Nanobody design against an AAA family ATPase from Pectobacterium brasiliense

The starting design was a 113-residue nanobody (VHH), modelled with its CDR loops against a site of helices and strands on an AAA family ATPase from Pectobacterium brasiliense. The target sequence may be just one domain of that protein. All structures and binding outcomes here came from computation, and none was measured.

Target: MLLYVSGPHGAGKTTLINGLLQYDSFHKAYSYDCHIPDRTAYERASIRITKYLLEQQENIRRSKETDKIILADRGIYDTLCYIDAYLSLGWISKEQHQTLIEHINNLFFIYTRKKRDKVILLIPNIENLSLRLRKRSFDGDTRWMQENEHFSQILHDCYLTRFITLEKLNIIKVIWLINNASVMENIVYLRDELSKNNKDNNESK

Starting nanobody: QVQLQESGGGLVQAGGSLRLSCAASGNTKRIVVMGWYRQAPGKEREFVAAIFTSGLTDYADSVKGRFTISRDNAKNTVYLQMNSLKPEDTAVYYCASNLTHYWGQGTQVTVSS

Predicted structure:
Amino acid sequence: MLLYVSGPHGAGKTTLINGLLQYDSFHKAYSYDCHIPDRTAYERASIRITKYLLEQQENIRRSKETDKIILADRGIYDTLCYIDAYLSLGWISKEQHQTLIEHINNLFFIYTRKKRDKVILLIPNIENLSLRLRKRSFDGDTRWMQENEHFSQILHDCYLTRFITLEKLNIIKVIWLINNASVMENIVYLRDELSKNNKDNNESK
Amino acid sequence: QVQLQESGGGLVQAGGSLRLSCAASGNTKRIVVMGWYRQAPGKEREFVAAIFTSGLTDYADSVKGRFTISRDNAKNTVYLQMNSLKPEDTAVYYCASNLTHYWGQGTQVTVSS
């Protein structure tokens, strides 16, 4: 099974993934190493579409060769959230956003495929995130801290709105996880939720 | 595990108002989003409205401007204020936690012409 771990920066995905990888039932997904030089937001999104397409093809193949859960650190659903945030910030035009959406739909077939991807959406505690960002930037330029907070808030809202839409349209199965507990408590919760979803899949066959 | 209890359903004339409540109990710290779905006889269950713990809201197009979802964080309770009710709003209304993960038992709303 291929399982995506999605979420904005600062959500704690690396810690969660590393914790899950301590169990024999989980393997790390193939990650295509992609250097993204100083590019426009539109170009960065285009490069990420190609990156995630290559990763998905390889990881779907690998997932068929094992009964283990292949953990991917982000996927195309994260790119949907980022381009929504880019549009909201005026970093890309409405026409550019529409072009990127059409490319994603045509390359990934997310509206026409019958099997839904499973996605853990890891949501940071927004109050704690803002406090952490302010602490890190306390000795720095407060203007840069405010701009980073604004982007982070917009991005978090875009994750919530995009993922609720994808789940309402039955495109993905989302495991909603607010990061408000220890990493071990989060892992226990996720393993229990994954056991429930595995029973549902078995019954459907 | 999370338990959801709906209340506030009933019979109302078209153009009237109702307020639904959903109280969550149990392991509520895992709740990210709460919302409402509805199911009319012979139809599939459809999304109505949702509210995140952040206060972000989302609505089905058919209810925008008429329904308002709200949250009392201290009570782990969400409310659906339904105004300008129409006969097509007649359904069993289900509270849901984390969209489709946990369900209440439902409350009947009937809108007469």

Residues are numbered sequentially along each chain, with no antibody numbering scheme. The nanobody's CDR1 residues V32 and V33 rested on the target's strands, both touching W176 and V32 also reaching I123 and I178. Beside them, K29 and R30 made polar contacts around the target's N180, E185 and N186. CDR2 residues F52, L56 and D58, with framework residue F47, covered a target helix carrying L160, I164 and K168. In CDR3, N98 and L99 met the target's W176, while H101 and Y102 hydrogen-bonded to its E193.

Every edit was in the nanobody. Each mutant was made from, and compared with, the best design up to that point, called the template.

1. F52L, in CDR2, was predicted to be damaging. F52 had lain against the target's L160, I164 and W176, bridging helix and strand. With leucine there, the complex could not be modelled reliably. Leucine is hydrophobic too, but it may lack the reach and flat surface needed to span this patch. The starting design remained the template.

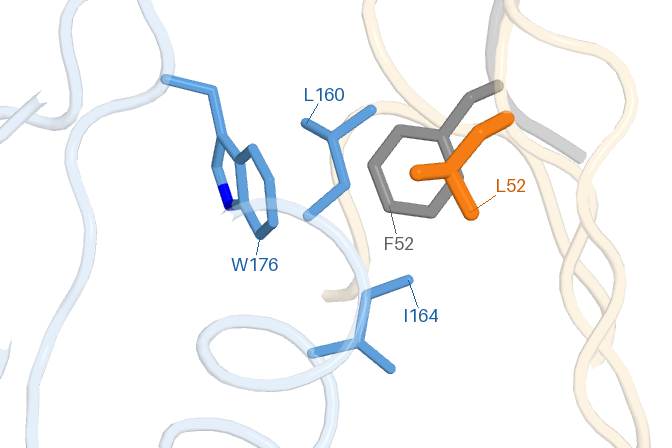
F52L beside the target's L160, I164 and W176, with the old side chain in gray, the new one in orange and target residues in blue. The close-ups each come from a single predicted structure, whose polar contacts are dashed; some don't hold up in repeat predictions, and the text doesn't count them.

2. D58V, also in CDR2, was predicted to be advantageous. D58 had touched the target's I164 and formed a salt bridge with its K168. Valine gave up the salt bridge and kept the I164 contact. A nonpolar side chain probably suited the neighbouring isoleucine better, since a carboxylate pays to shed water and an exposed salt bridge often returns little. This mutant became the template.

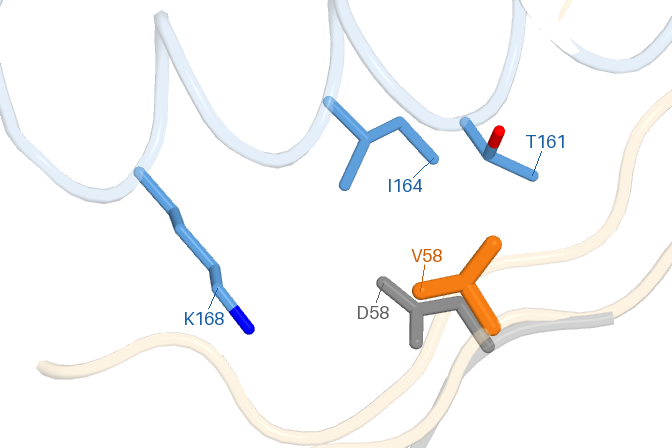
D58V with the target's T161, I164 and K168.

3. L99F, in CDR3, was predicted to be severely damaging. L99 had sat among the target's I164, E167 and W176, whereas the mutant had no dependable placement. The larger, rigid ring may not have fitted the space that leucine occupied. The edit was dropped.

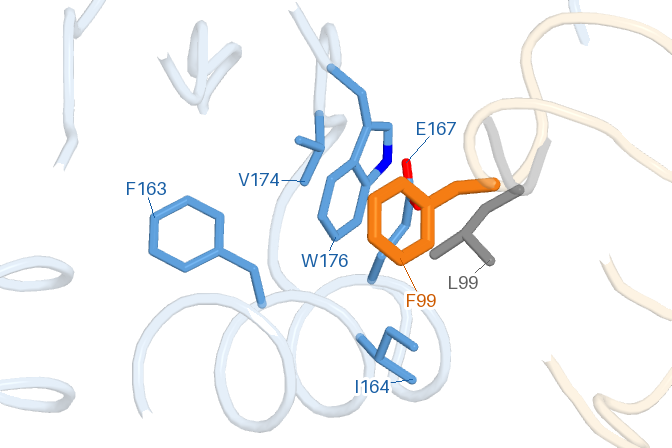
L99F laid onto the earlier design's pose, near the target's F163, I164, E167 and W176.

4. The CDR1 edit R30H was predicted to be highly damaging. In the template, R30 hydrogen-bonded to the target's N180, N186 and the backbone of E185, and leaned against Y189. No trustworthy binding mode emerged with histidine. Being shorter and mostly uncharged, it probably could not reproduce the spread of bonds made by arginine's guanidinium group. R30 stayed.

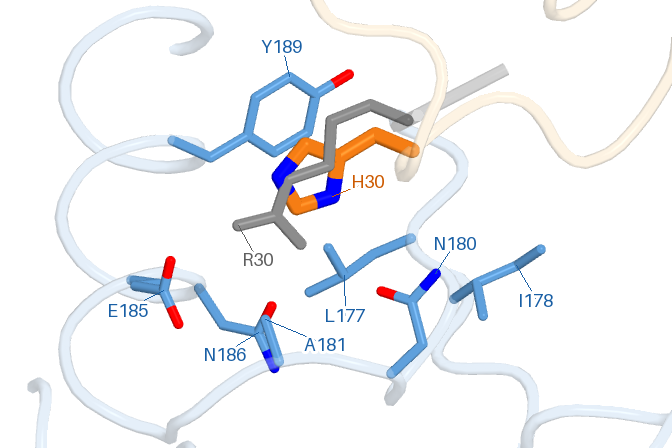
R30H with the target's N180, E185, N186 and Y189.

5. For H101Q, in CDR3, the prediction was advantageous. H101 had both hydrogen-bonded to the target's E193 and pressed against it, and Q101 retained only the hydrogen bond. A flexible amide is a reasonable partner for a carboxylate, but the contacts did not explain the gain. The edit was carried forward alongside D58V.

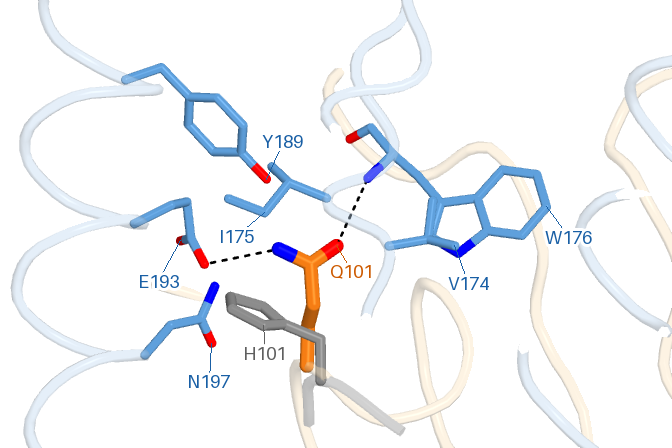
H101Q with the target's I175, Y189 and E193.

6. F52L, made again on the updated template, was predicted to be damaging. This time the model could be interpreted: L52 still met the target's L160 and I164 but no longer reached W176. The nanobody's L56 also lost its contact with L160. This supported the idea that the phenyl ring tied the target's helix and strand into one contact surface. The template kept F52.

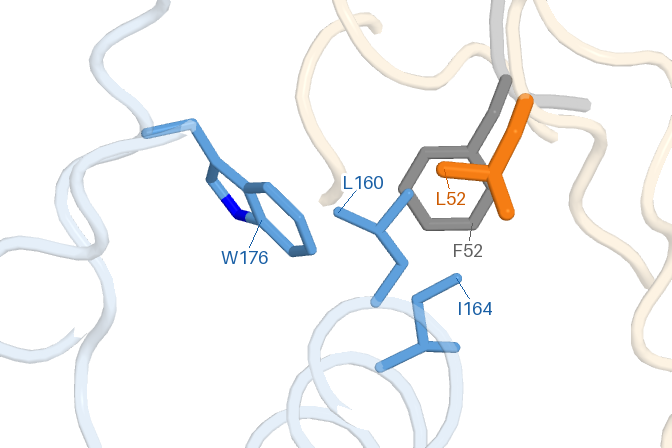
F52L with the target's L160, I164 and W176.

7. S54F, in CDR2, was predicted to be strongly damaging. The small serine had only grazed the target's L160, and the phenylalanine mutant could not be positioned with confidence. Although a hydrophobic neighbour might seem to invite a ring, the added bulk may have disturbed how the loop was seated. The edit was discarded.

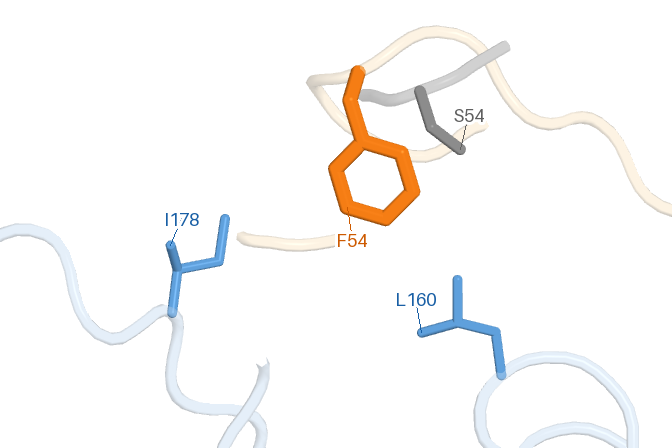
S54F near the target's L160 and I178.

8. T100Q+Y102K, both in CDR3, was predicted to be advantageous. T100 had hydrogen-bonded to the target's K173, and Q100 lay against E167 instead. Y102 had hydrogen-bonded to the target's E193, while K102 found no lasting partner. Over in CDR1, R30 gained hydrogen bonds to the target's N180 and the backbone of I178. The benefit may have come partly from that better seating, but neither edit was tested alone, so neither could take the credit. Both entered the template.

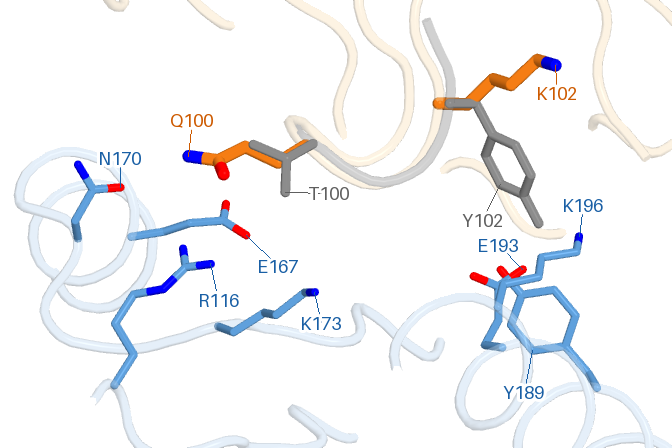
T100Q+Y102K with the target's E167, K173 and E193.

9. R30K was predicted to be severely damaging. By now R30 bonded to the target's N180 and N186 and to the backbones of I178 and E185, while resting against Y189. Lysine preserved the positive charge, yet gave no reliable model of the complex. Taken with R30H, this suggested that the site depended on arginine's long reach and flat, branched hydrogen-bonding head. The template was unchanged.

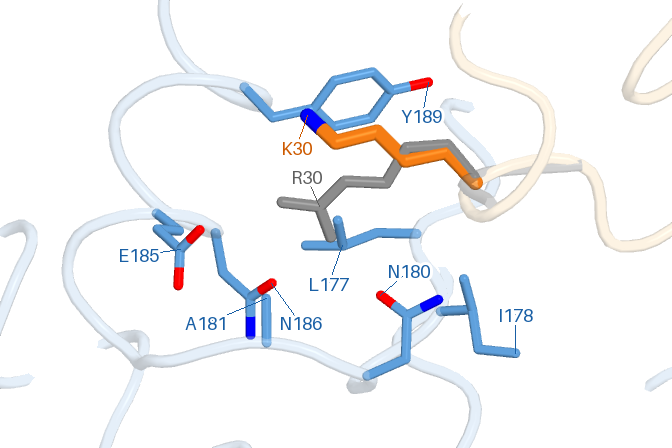
R30K laid onto the earlier design's pose, with the target's I178, N180, E185, N186 and Y189.

10. A heavily damaging effect was predicted for V32P, in CDR1. V32 had nestled against the target's strand residues I123 and I178, and the proline mutant's placement was uncertain. Proline is nonpolar and similar in size, but it restricts the backbone and removes an amide hydrogen, so it may have distorted the loop that also presents R30. Valine was retained.

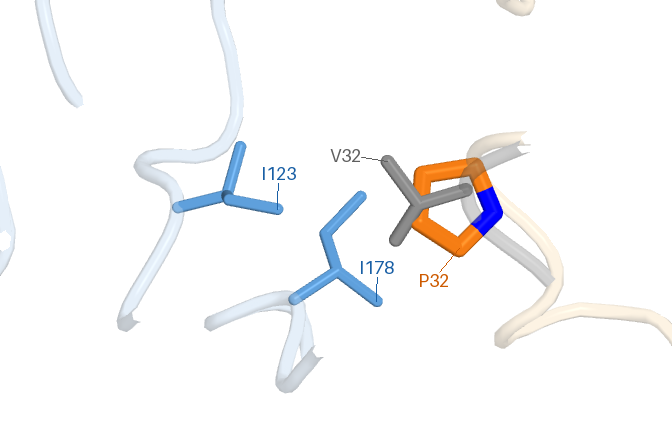
V32P laid onto the earlier design's pose, beside the target's I123 and I178.

11. V33W, at the next CDR1 position, was predicted to be highly advantageous. Valine had reached only the target's W176, whereas tryptophan contacted both W176 and I164. The nanobody settled into a different position, in which its L56 also met the target's D157. K29 lost its backbone hydrogen bond to the target's N180, and R30 lost its bonds to N180 and the I178 backbone. Broader hydrophobic coverage between helix and strand apparently outweighed those polar losses. This mutant became the template.

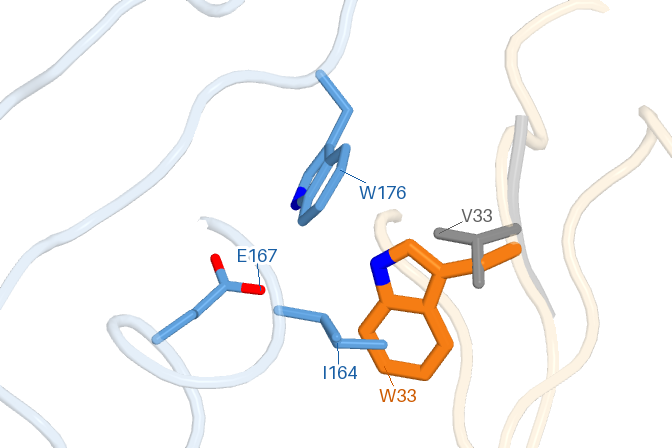
V33W with the target's I164, E167 and W176.

12. S54Y was predicted to be very damaging. Where serine had just brushed the target's L160, tyrosine lay against H156. The nanobody's framework residue Y37 picked up the target's K168, but V58 came away from I164. With both aromatic replacements at position 54 faring badly, a plausible reading was that bulk here pushed CDR2 out of its preferred fit. S54 stayed.

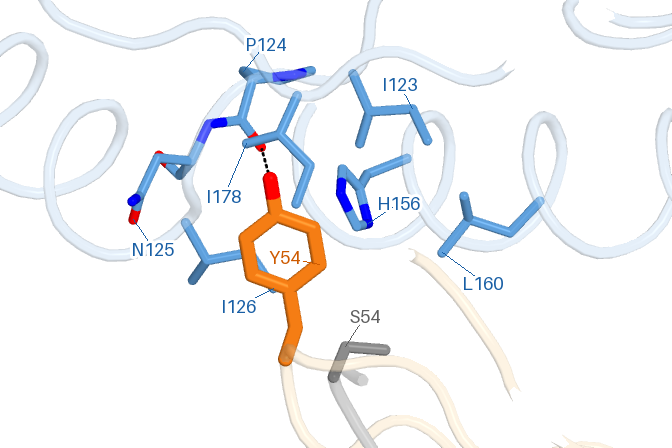
S54Y with the target's I126, H156 and L160.

13. L56I, in CDR2, was predicted to be strongly damaging despite the similar side chains. Leucine had touched the target's D157 and L160, and isoleucine kept only L160. New framework contacts, from Y37 to the target's K168 and from F47 to its I164, did not compensate. Branching closer to the backbone may have changed the fit along the helix, although the contacts did not fully account for so large an effect. The edit was not kept.

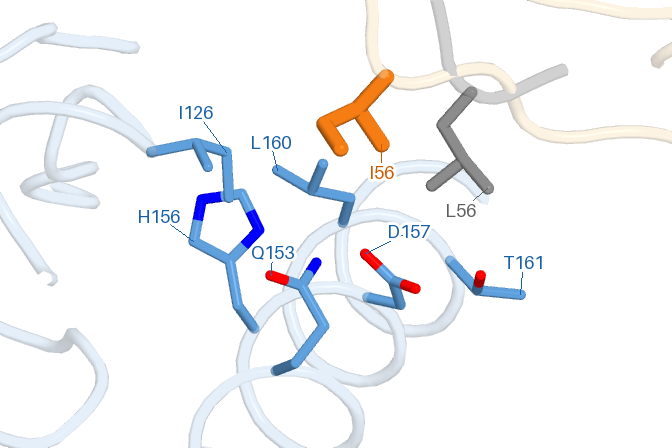
L56I with the target's D157, L160 and T161.

14. The prediction for N98D, in CDR3, was damaging. N98 had rested against the target's W176, while aspartate held no consistent contact. The nanobody's F47 gained the target's I164, but K29 lost its salt bridge to the target's E185 and R30 lost its bond to that residue's backbone. As the two side chains have nearly the same shape, the likely cause was the negative charge, which is poorly suited to a tryptophan surface. N98 was retained.

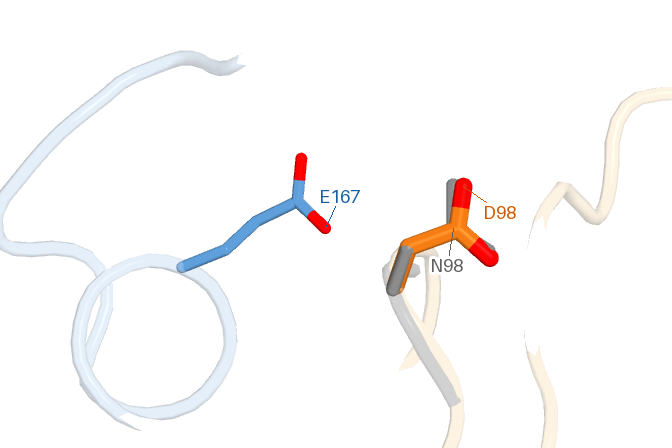
N98D near the target's E167, with the old binder laid onto the new pose.

15. K29G, in CDR1, was predicted to be tolerated, with essentially no change. Glycine removed the salt bridge from K29 to the target's E185 and offered no stable contact in its place. That ion pair therefore seemed to contribute little, unlike the neighbouring R30. With no gain to carry forward, the template kept K29.

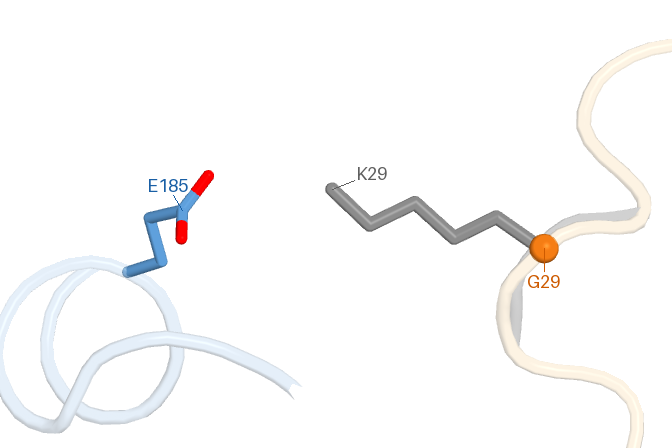
K29G beside the target's E185.

16. F52P+L56I, both in CDR2, was predicted to be damaging. P52 kept the target's L160 and I164 but lost W176, as leucine had at this position. I56 kept L160 and exchanged D157 for T161. The nanobody's F47 and A50 gained contact with the target's I164, and K29 regained its backbone bond to N180. The pair cost less than L56I alone, so the penalties did not simply add, perhaps because the loop repacked around proline. Neither edit was adopted.

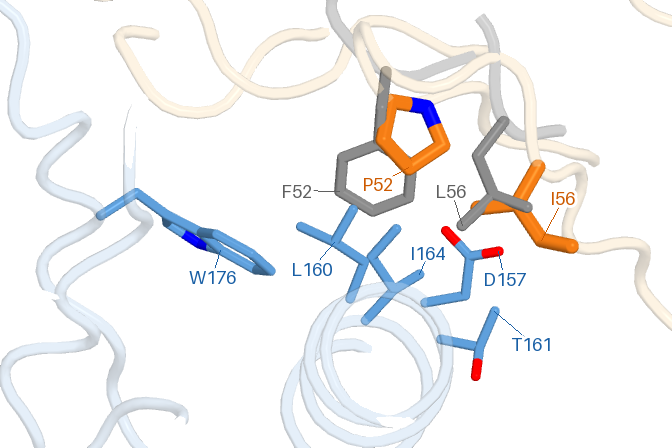
F52P+L56I with the target's D157, L160, T161, I164 and W176.

17. W33N was predicted to be severely damaging. Tryptophan had spanned the target's I164 and W176, and the small, polar asparagine only skimmed W176. The nanobody's L56 also lost the target's D157. Contacts gained from L99 to the target's I164 and E167, and from the K29 backbone to N180, did not make up the difference. As with V33W, the result pointed to the value of a large hydrophobic surface here. W33 stayed.

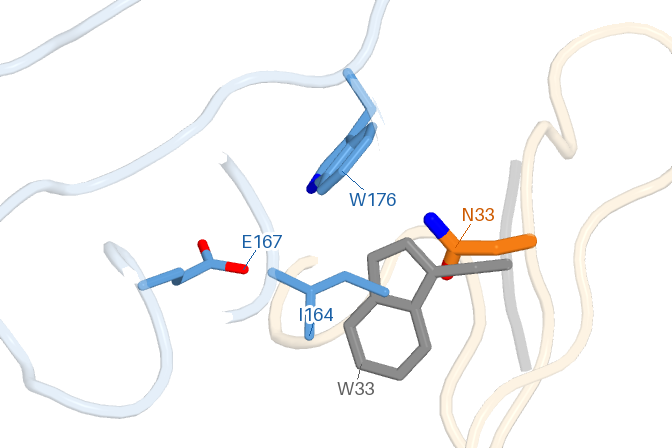
W33N with the target's I164, E167 and W176.

The best design overall was mutant 11, carrying V33W+D58V+T100Q+H101Q+Y102K. It was predicted to bind far better than the starting design, and its interface was modelled with confidence.

Final nanobody: QVQLQESGGGLVQAGGSLRLSCAASGNTKRIVWMGWYRQAPGKEREFVAAIFTSGLTVYADSVKGRFTISRDNAKNTVYLQMNSLKPEDTAVYYCASNLQQKWGQGTQVTVSS

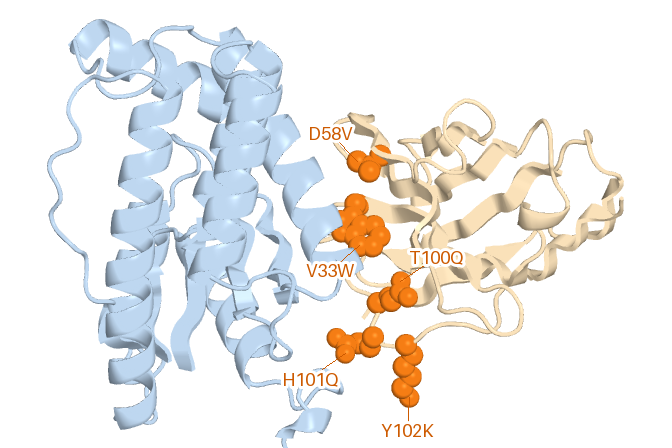
The final complex, with the target in pale blue, the nanobody in pale orange and the side chains that differ from the start as orange spheres.

Overall, the predictions favored a binder that covered the hydrophobic surface formed by the target's helical L160 and I164 and its strand residues I123, W176 and I178. Large aromatics at nanobody positions 33 and 52, tryptophan and phenylalanine, served best, each linking I164 to W176. Around them, the models preferred V32 on the strands, L56 and V58 along the helix, and a neutral N98 against W176. The key polar anchor was R30, engaging the target's N186, Y189 and E185 backbone. Salt bridges to the target's K168 and E185 appeared dispensable. Glutamine, glutamine and lysine were favored at nanobody positions 100 to 102, though these were not among the final design's main contacts.

The predictions argued against smaller side chains at nanobody positions 33 and 52, aromatic bulk at 54 or 99, proline at 32, isoleucine at 56, a negative charge at 98, and replacing R30, even with lysine.